Improving a minibinder against a CAP domain-containing protein, one trial at a time

The target is a CAP domain-containing protein from a Microthrixaceae bacterium.
Target sequence: MKTRAKTLLLVPVLAFLLAGCEGGEFARSIQLTNQYREAHGVHVVLNNATLQAKAQNWAEVLAAEGRLVHSNLAEGAGGGWHALGENLAMASSIDEAQQLFVNSPSHRRTLVSSRYNQVGVGVATRGGRYYVVQVFGG
Starting design, the first parent: MKKYPKLHIYEASPLINVIVEDEDGNQFQFIITEEDLENPEVAEIYEKIQDGIDTDLAIEKLKEFVKPEPYKFQ

Folding the sequences together gives this model.
């Protein structure tokens, strides 16, 4: 069982190719987020179409600019939120972006906040890099 | 104890904005930094605010560590 962890490293190349499909990349980010939340005893977050559109538009802005800057968090999020959170990463894969979030105390705090019950993820590419935007809402 | 009928949390790593309206209608925000959170008392206060536990008291205690600033809800 422990020796199978090295086999998983070989799979990332195939998973990267599959994650190149339109819905696979943001869905992978949500999957990884919910795995982490469940491992920490926190309820899952569900995809929200308005937050997803906001996150996608912002990811495209970040890719066009080639740098990370937070959005105006309330803009395009829709009404009725008491809490909003935004995580940004620039990485070579969705899994790497998630690892960057988990390894940062401030991003990790947002990942596991019980205040959020919904999420939208946007993904854009430039120069072989992914720009990943997670917008959480509750 | 003072009441805060409106509370919004915006997390844009590494900054946290806790935005409140008190019972008199005054609106202000706390901008919490990573340096603020290195203080375990601030981290505990923010955790209570984040979890919705005794938030009025937590907001009052937060004033001891983070200076409130004016804010207007958009």
Every structure here is modelled, and every effect on binding is a prediction made by scoring those modelled interfaces, not a measurement.

The first trial makes two replacements in the binder's first strand, H8L and A12N. In the parent, the side chain of H8 hydrogen-bonds to the backbone of the target's W81 and rests against H82, while A12 lies against the target's H70. Together the replacements are predicted to destabilize the complex, so the parent stays. The model places neither new residue reliably, so the contacts offer no explanation.

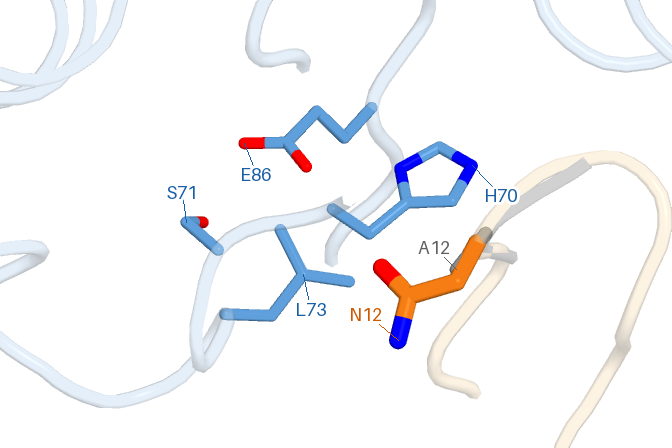
A12N near the target's H70, S71, L73 and E86, with the old side chain in gray, the new one in orange and the target's residues in blue. These views use one predicted model apiece and draw its polar contacts as dashes; the discussion ignores those that don't recur across predictions.

The second trial pairs A12N with P14E. A12 lies against the target's H70, and P14, in the loop after the strand, only grazes S106. This pair is predicted to stabilize the complex strongly, and both replacements pass into the new parent. N12 keeps the contact with H70 and E14 now leans on the same histidine. Nearby, the binder's E11 gains a salt bridge with the target's R109, and S13 exchanges its side-chain contacts with S106 for a hydrogen bond to H70. The added polar and charged contacts probably help, though the trial can't say which replacement matters more.

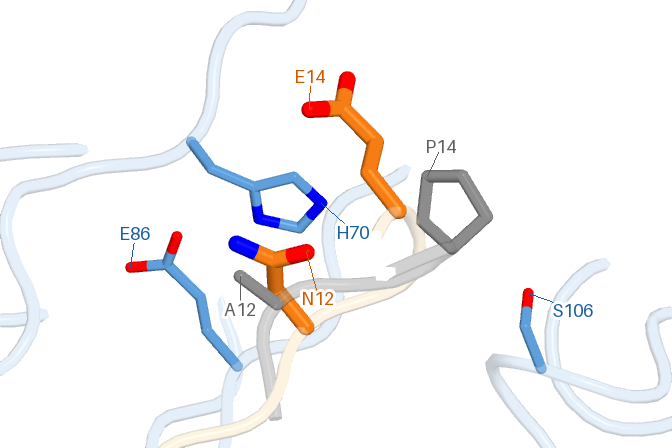
A12N and P14E beside the target's H70, E86 and S106.

The third trial tries E11Y in strand 1 with I49R in helix 2. E11 pairs with the target's L84 and E86 through its backbone, forms a salt bridge with R109, and contacts T110 and Y116. I49 offers a backbone hydrogen bond to R115. The two replacements are predicted to destabilize the complex strongly, and the parent is kept. Neither new residue has a dependable position. Charge may be the trouble, since tyrosine cannot answer R109 as glutamate does, and R49 brings a positive charge close to the target's R115.

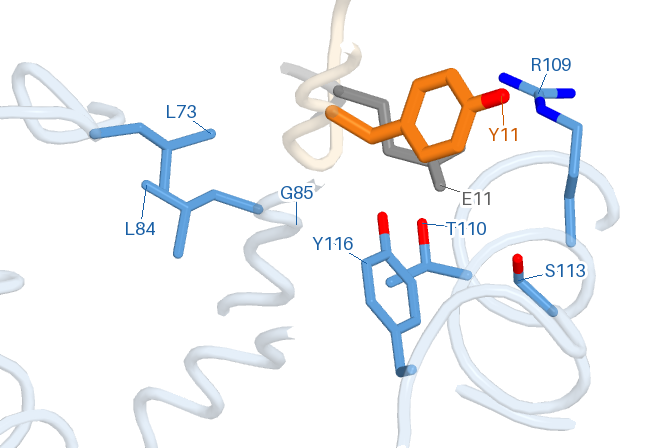
E11Y laid onto the earlier design's pose, near the target's L73, L84, G85, R109, T110, S113 and Y116.

The fourth trial returns to H8L, now with L37M in helix 1. H8 bonds to the backbone of the target's W81 and touches H82; L37 makes only slight contact with R109. This time the complex is predicted to be stabilized, and L8 and M37 join the parent. L8 gives up the hydrogen bond but still rests against H82, and M37 now settles against R109. I9 and Y10 also pick up contacts, with the target's A83 and L73. A likely reason is the extra nonpolar contact, but the two replacements are not separated.

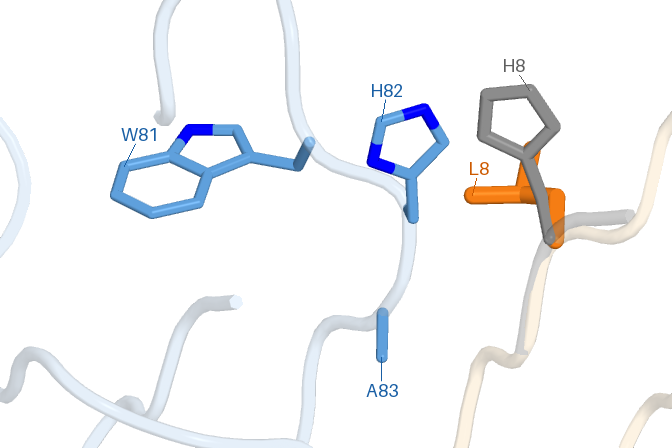
H8L near the target's W81, H82 and A83.

The fifth trial combines S13N, in the loop, with D51R, at the end of helix 2. S13 hydrogen-bonds to the target's H70 through both backbone and side chain, reaches S106 through its backbone, and touches H107. D51 hydrogen-bonds to S114. The pair is predicted to destabilize the complex strongly, so the parent is unchanged. N13 keeps a side-chain bond to H70 but loses both backbone bonds, and R51 hardly meets S114. The lost hydrogen bonds may account for much of this.

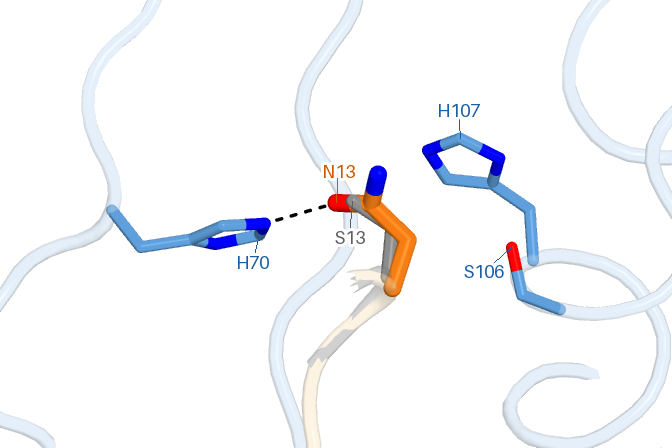
S13N near the target's H70, S106 and H107.

The sixth trial shortens two strand residues with I9A and N12S. I9 pairs through its backbone with the target's H82 and L84, and its side chain lies against A83 and R115; N12 touches H70. A strong destabilization is predicted, and neither replacement is kept. The model finds no reliable position for A9 or S12. Alanine's small side chain probably cannot fill the space isoleucine occupies.

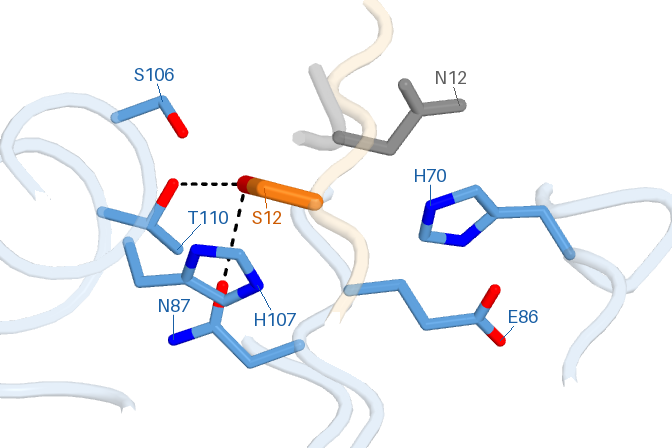
N12S near the target's H70, E86, N87, S106, H107 and T110.

The seventh trial pairs E11D with E14T. E11 holds the salt bridge to the target's R109 and also contacts T110 and Y116, while E14 leans on H70. With both replaced, the complex is predicted to be strongly destabilized, and the parent stands. D11 keeps its strand pairing and the salt bridge but loses T110 and Y116, and T14 trades its packing for a hydrogen bond to H70. S13's bonds shift from H70 toward E86 and N87, and the binder's E34 loses its own salt bridge with R109. Aspartate is shorter than glutamate, which may explain the contacts lost at position 11.

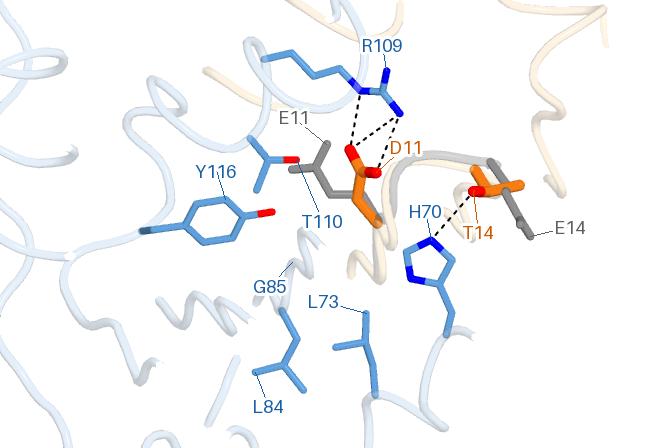
E11D and E14T near the target's H70, L73, L84, G85, R109, T110 and Y116.

In the eighth trial the replacements are N12H and M37I. N12 sits against the target's H70 and M37 against R109. The prediction is again a strong destabilization, leaving the parent as it was. H12 touches both H70 and E86, yet I37 scarcely reaches R109, E34 loses its salt bridge with R109, and S13 loses its backbone bond to S106. Isoleucine's shorter reach is a plausible reason for the weaker contact at R109.

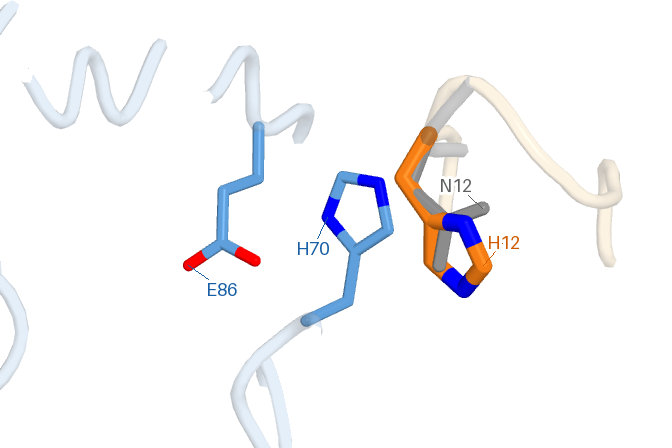
N12H near the target's H70 and E86.

The ninth trial changes I16 in strand 2 and Q50 in helix 2, as I16Y and Q50E. I16 rests against the target's R109. Q50 hydrogen-bonds to S113, packs against it, and gives a backbone bond to R115. These replacements are predicted to destabilize the complex strongly, and the parent is retained. Both new residues lack a trustworthy position, so the contacts do not show why.

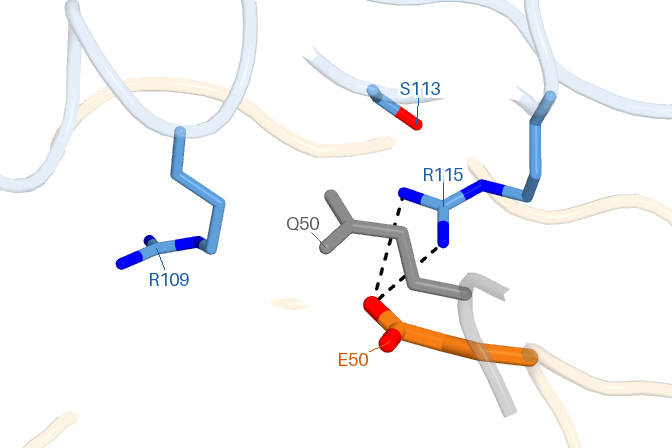
Q50E near the target's R109, S113 and R115.

The tenth trial joins N12S to N17I in strand 2. N12 touches the target's H70; N17 has no lasting contact with the target. The complex is predicted to be strongly destabilized, and the parent remains. S12 still touches H70 and I17 still meets nothing steadily. The only listed loss is E11's packing against Y116, which seems too little to explain so large an effect.

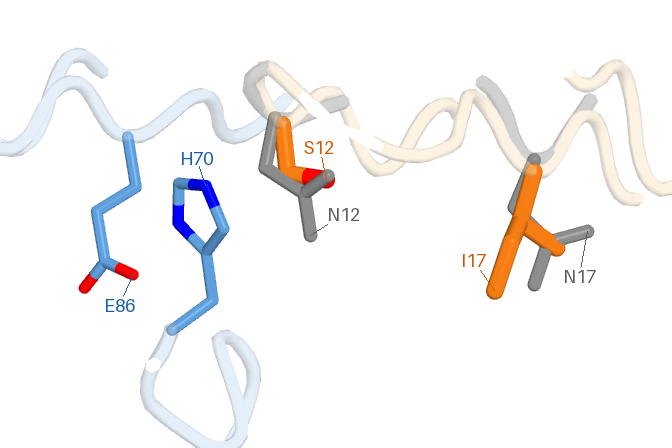
N12S and N17I, with the target's H70 and E86.

The eleventh trial tests E11D again, this time with G52K in the loop after helix 2. E11 has its salt bridge to the target's R109 and its contacts with T110 and Y116, while G52 lies only loosely near R115. Strong destabilization is predicted once more, and nothing is carried forward. D11 loses T110 and Y116 exactly as it did beside E14T, which again fits its shorter side chain. K52 does pack against R115, though both residues carry positive charge.

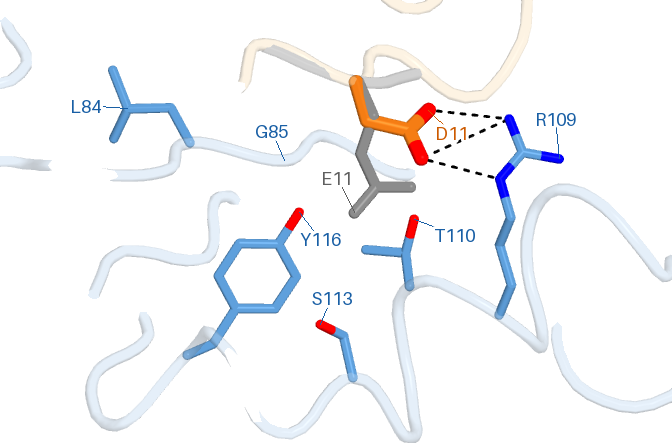
E11D near the target's L84, G85, R109, T110, S113 and Y116.

The twelfth trial puts S13D together with T55E in helix 3. S13 bonds to the target's H70 and S106 and touches H107; T55 has no steady contact. The pair is predicted to destabilize the complex, and the parent is not replaced. E55 forms a salt bridge with the target's R115, but D13, like N13 before it, loses the backbone bonds to H70 and S106. That loss may outweigh the new charge pair.

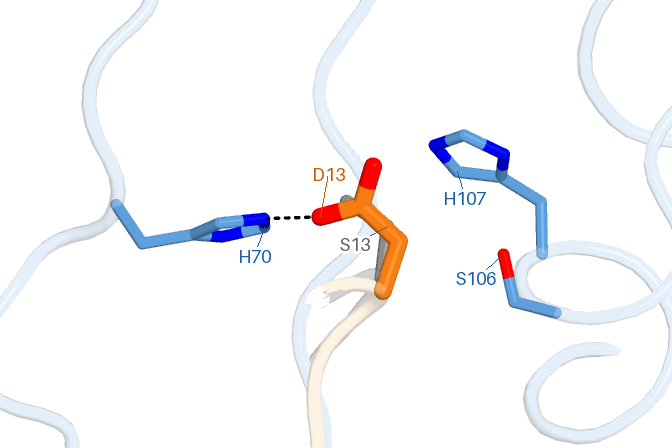
S13D near the target's H70, S106 and H107.

The thirteenth trial replaces neighbors in strand 1, Y10F and E11A. Y10 rests against the target's L73, A74 and L84, and E11 serves R109, T110 and Y116. The result is a predicted strong destabilization, so the parent continues. Neither residue is placed with confidence. Alanine has no charge to offer R109, a likely part of the cause, while the share due to Y10F cannot be told.

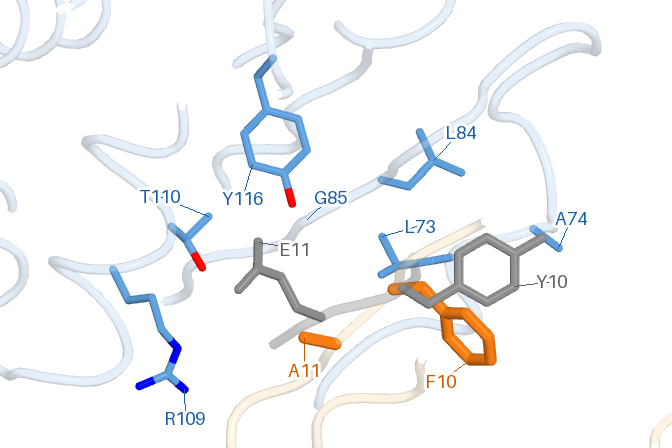
Y10F and E11A laid onto the earlier design's pose, near the target's L73, A74, L84, G85, R109, T110 and Y116.

The fourteenth trial takes E34Q in helix 1 and Y46L in helix 2. Both old residues serve the target's R109, E34 by a salt bridge and Y46 by packing. Replacing them is predicted to destabilize the complex strongly, and both originals stay. Q34 makes only a faint contact with S106, and L46 has no steady contact at all. Losing the negative charge of E34 is a probable factor.

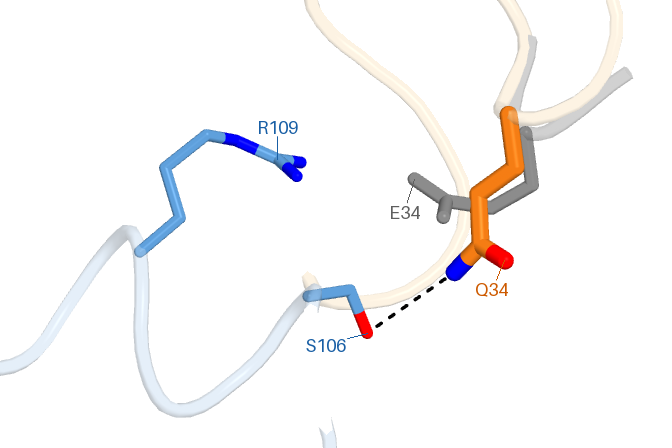
E34Q near the target's S106 and R109.

The fifteenth trial sets N12S beside Q50L. N12 touches the target's H70, and Q50 bonds to S113 and R115. The complex is predicted to be destabilized, and the parent holds. S12 keeps its contact with H70. L50 packs against R109, S113 and R115 and keeps the backbone bond to R115, but its nonpolar side chain cannot hydrogen-bond to S113, which may be part of the cost.

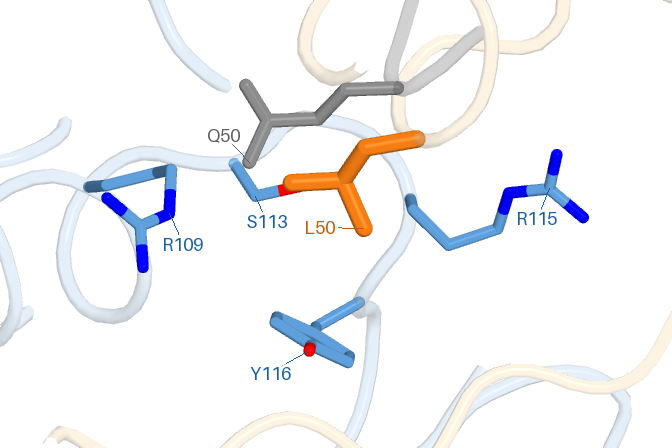
Q50L near the target's R109, S113, R115 and Y116.

The sixteenth trial exchanges two tyrosines, Y10M and Y46Q. Y10 covers the target's L73, A74 and L84; Y46 lies against R109. Both changes together are predicted to destabilize the complex strongly, so the tyrosines remain. M10 keeps L73 and L84 but loses A74, and Q46 has little hold on R109. The loss of two aromatic rings is a reasonable suspect.

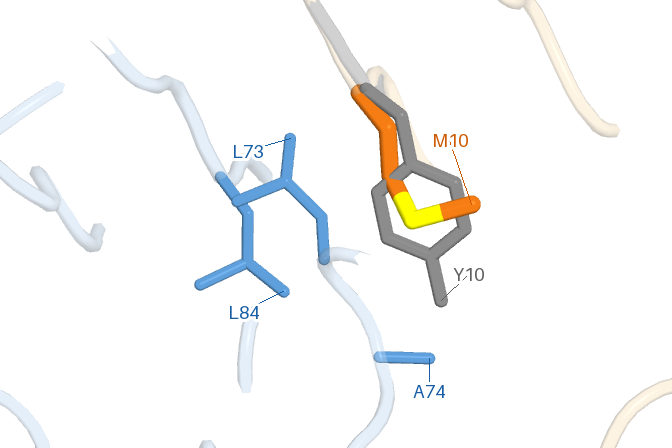
Y10M near the target's L73, A74 and L84.

The seventeenth trial pairs Y10G with D51N. Y10 covers the same three target residues, and D51 hydrogen-bonds to S114. A strong destabilization is predicted, and the parent is untouched. Neither new residue has a reliable position. Glycine has no side chain to cover L73, A74 and L84, which probably contributes.

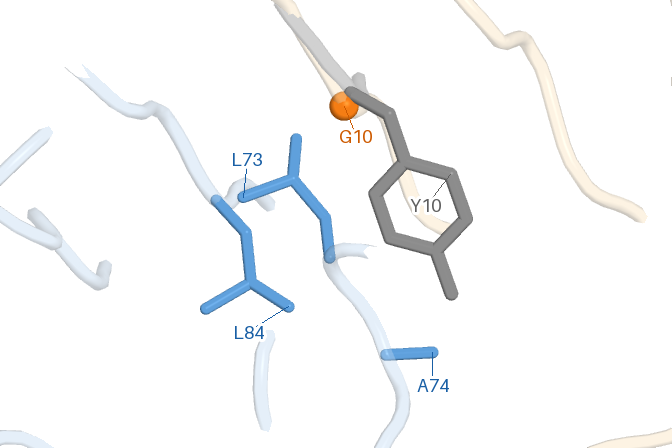
Y10G near the target's L73, A74 and L84.

The eighteenth trial alters adjacent residues, N12Q and S13G. N12 touches the target's H70, while S13 bonds to H70 and S106 and touches H107. The complex is predicted to be strongly destabilized, and the parent stays. Q12 gains several contacts, including hydrogen bonds to E86 and the backbone of S71. G13 keeps only its backbone bond to H70, and glycine's missing side chain may explain part of the loss.

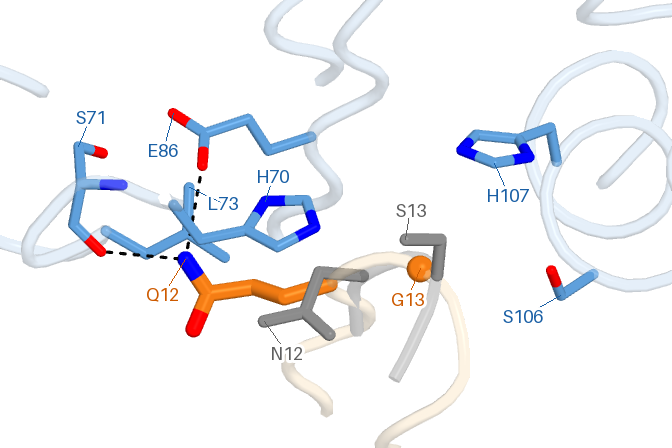
N12Q and S13G near the target's H70, S71, L73, E86, S106 and H107.

The best design is therefore the parent set in the fourth trial, carrying H8L, A12N, P14E and L37M. Compared with the starting design, it is predicted to stabilize the complex strongly.
Best design: MKKYPKLLIYENSELINVIVEDEDGNQFQFIITEEDMENPEVAEIYEKIQDGIDTDLAIEKLKEFVKPEPYKFQ

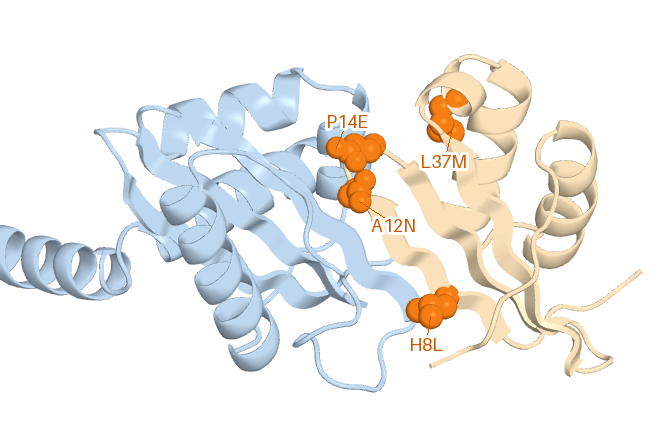
The whole complex, with the target in pale blue, the binder in pale orange and the side chains that differ from the start as orange spheres.

For this target, the predictions favor a binder whose first strand pairs with the target's H82, L84 and E86, supported by the loop after it and by two helices. Position 11 calls for glutamate: tyrosine, alanine and aspartate all do worse, and aspartate does so beside two different partners, so both charge and length seem to matter. Position 10 favors tyrosine over phenylalanine, methionine or glycine, and position 9 a bulky nonpolar residue over alanine, though each of these was tested only alongside another change.

At position 12 asparagine looks best. Serine loses with three different partners, and histidine and glutamine lose too, even while gaining contacts. Serine suits position 13, where asparagine, aspartate and glycine all lose the backbone bond to S106. Glutamate at 14 and leucine at 8 belong to the best design, but leucine's benefit may depend on its surroundings, since H8L with A12N alone did worse than the start.

The target's R109 wants a negative charge from E34 as well as E11, with M37, Y46 and I16 resting against it. Near S113, S114 and R115, the predictions favor keeping Q50 and D51, whose side chains hydrogen-bond to the two serines. It seems wise to avoid adding positive charge near R115, shortening E11 or disturbing S13. A new contact, even a salt bridge like that of E55, is not enough if established ones are lost. Because nearly every trial changed two residues at once, the lessons for positions tested only once remain tentative.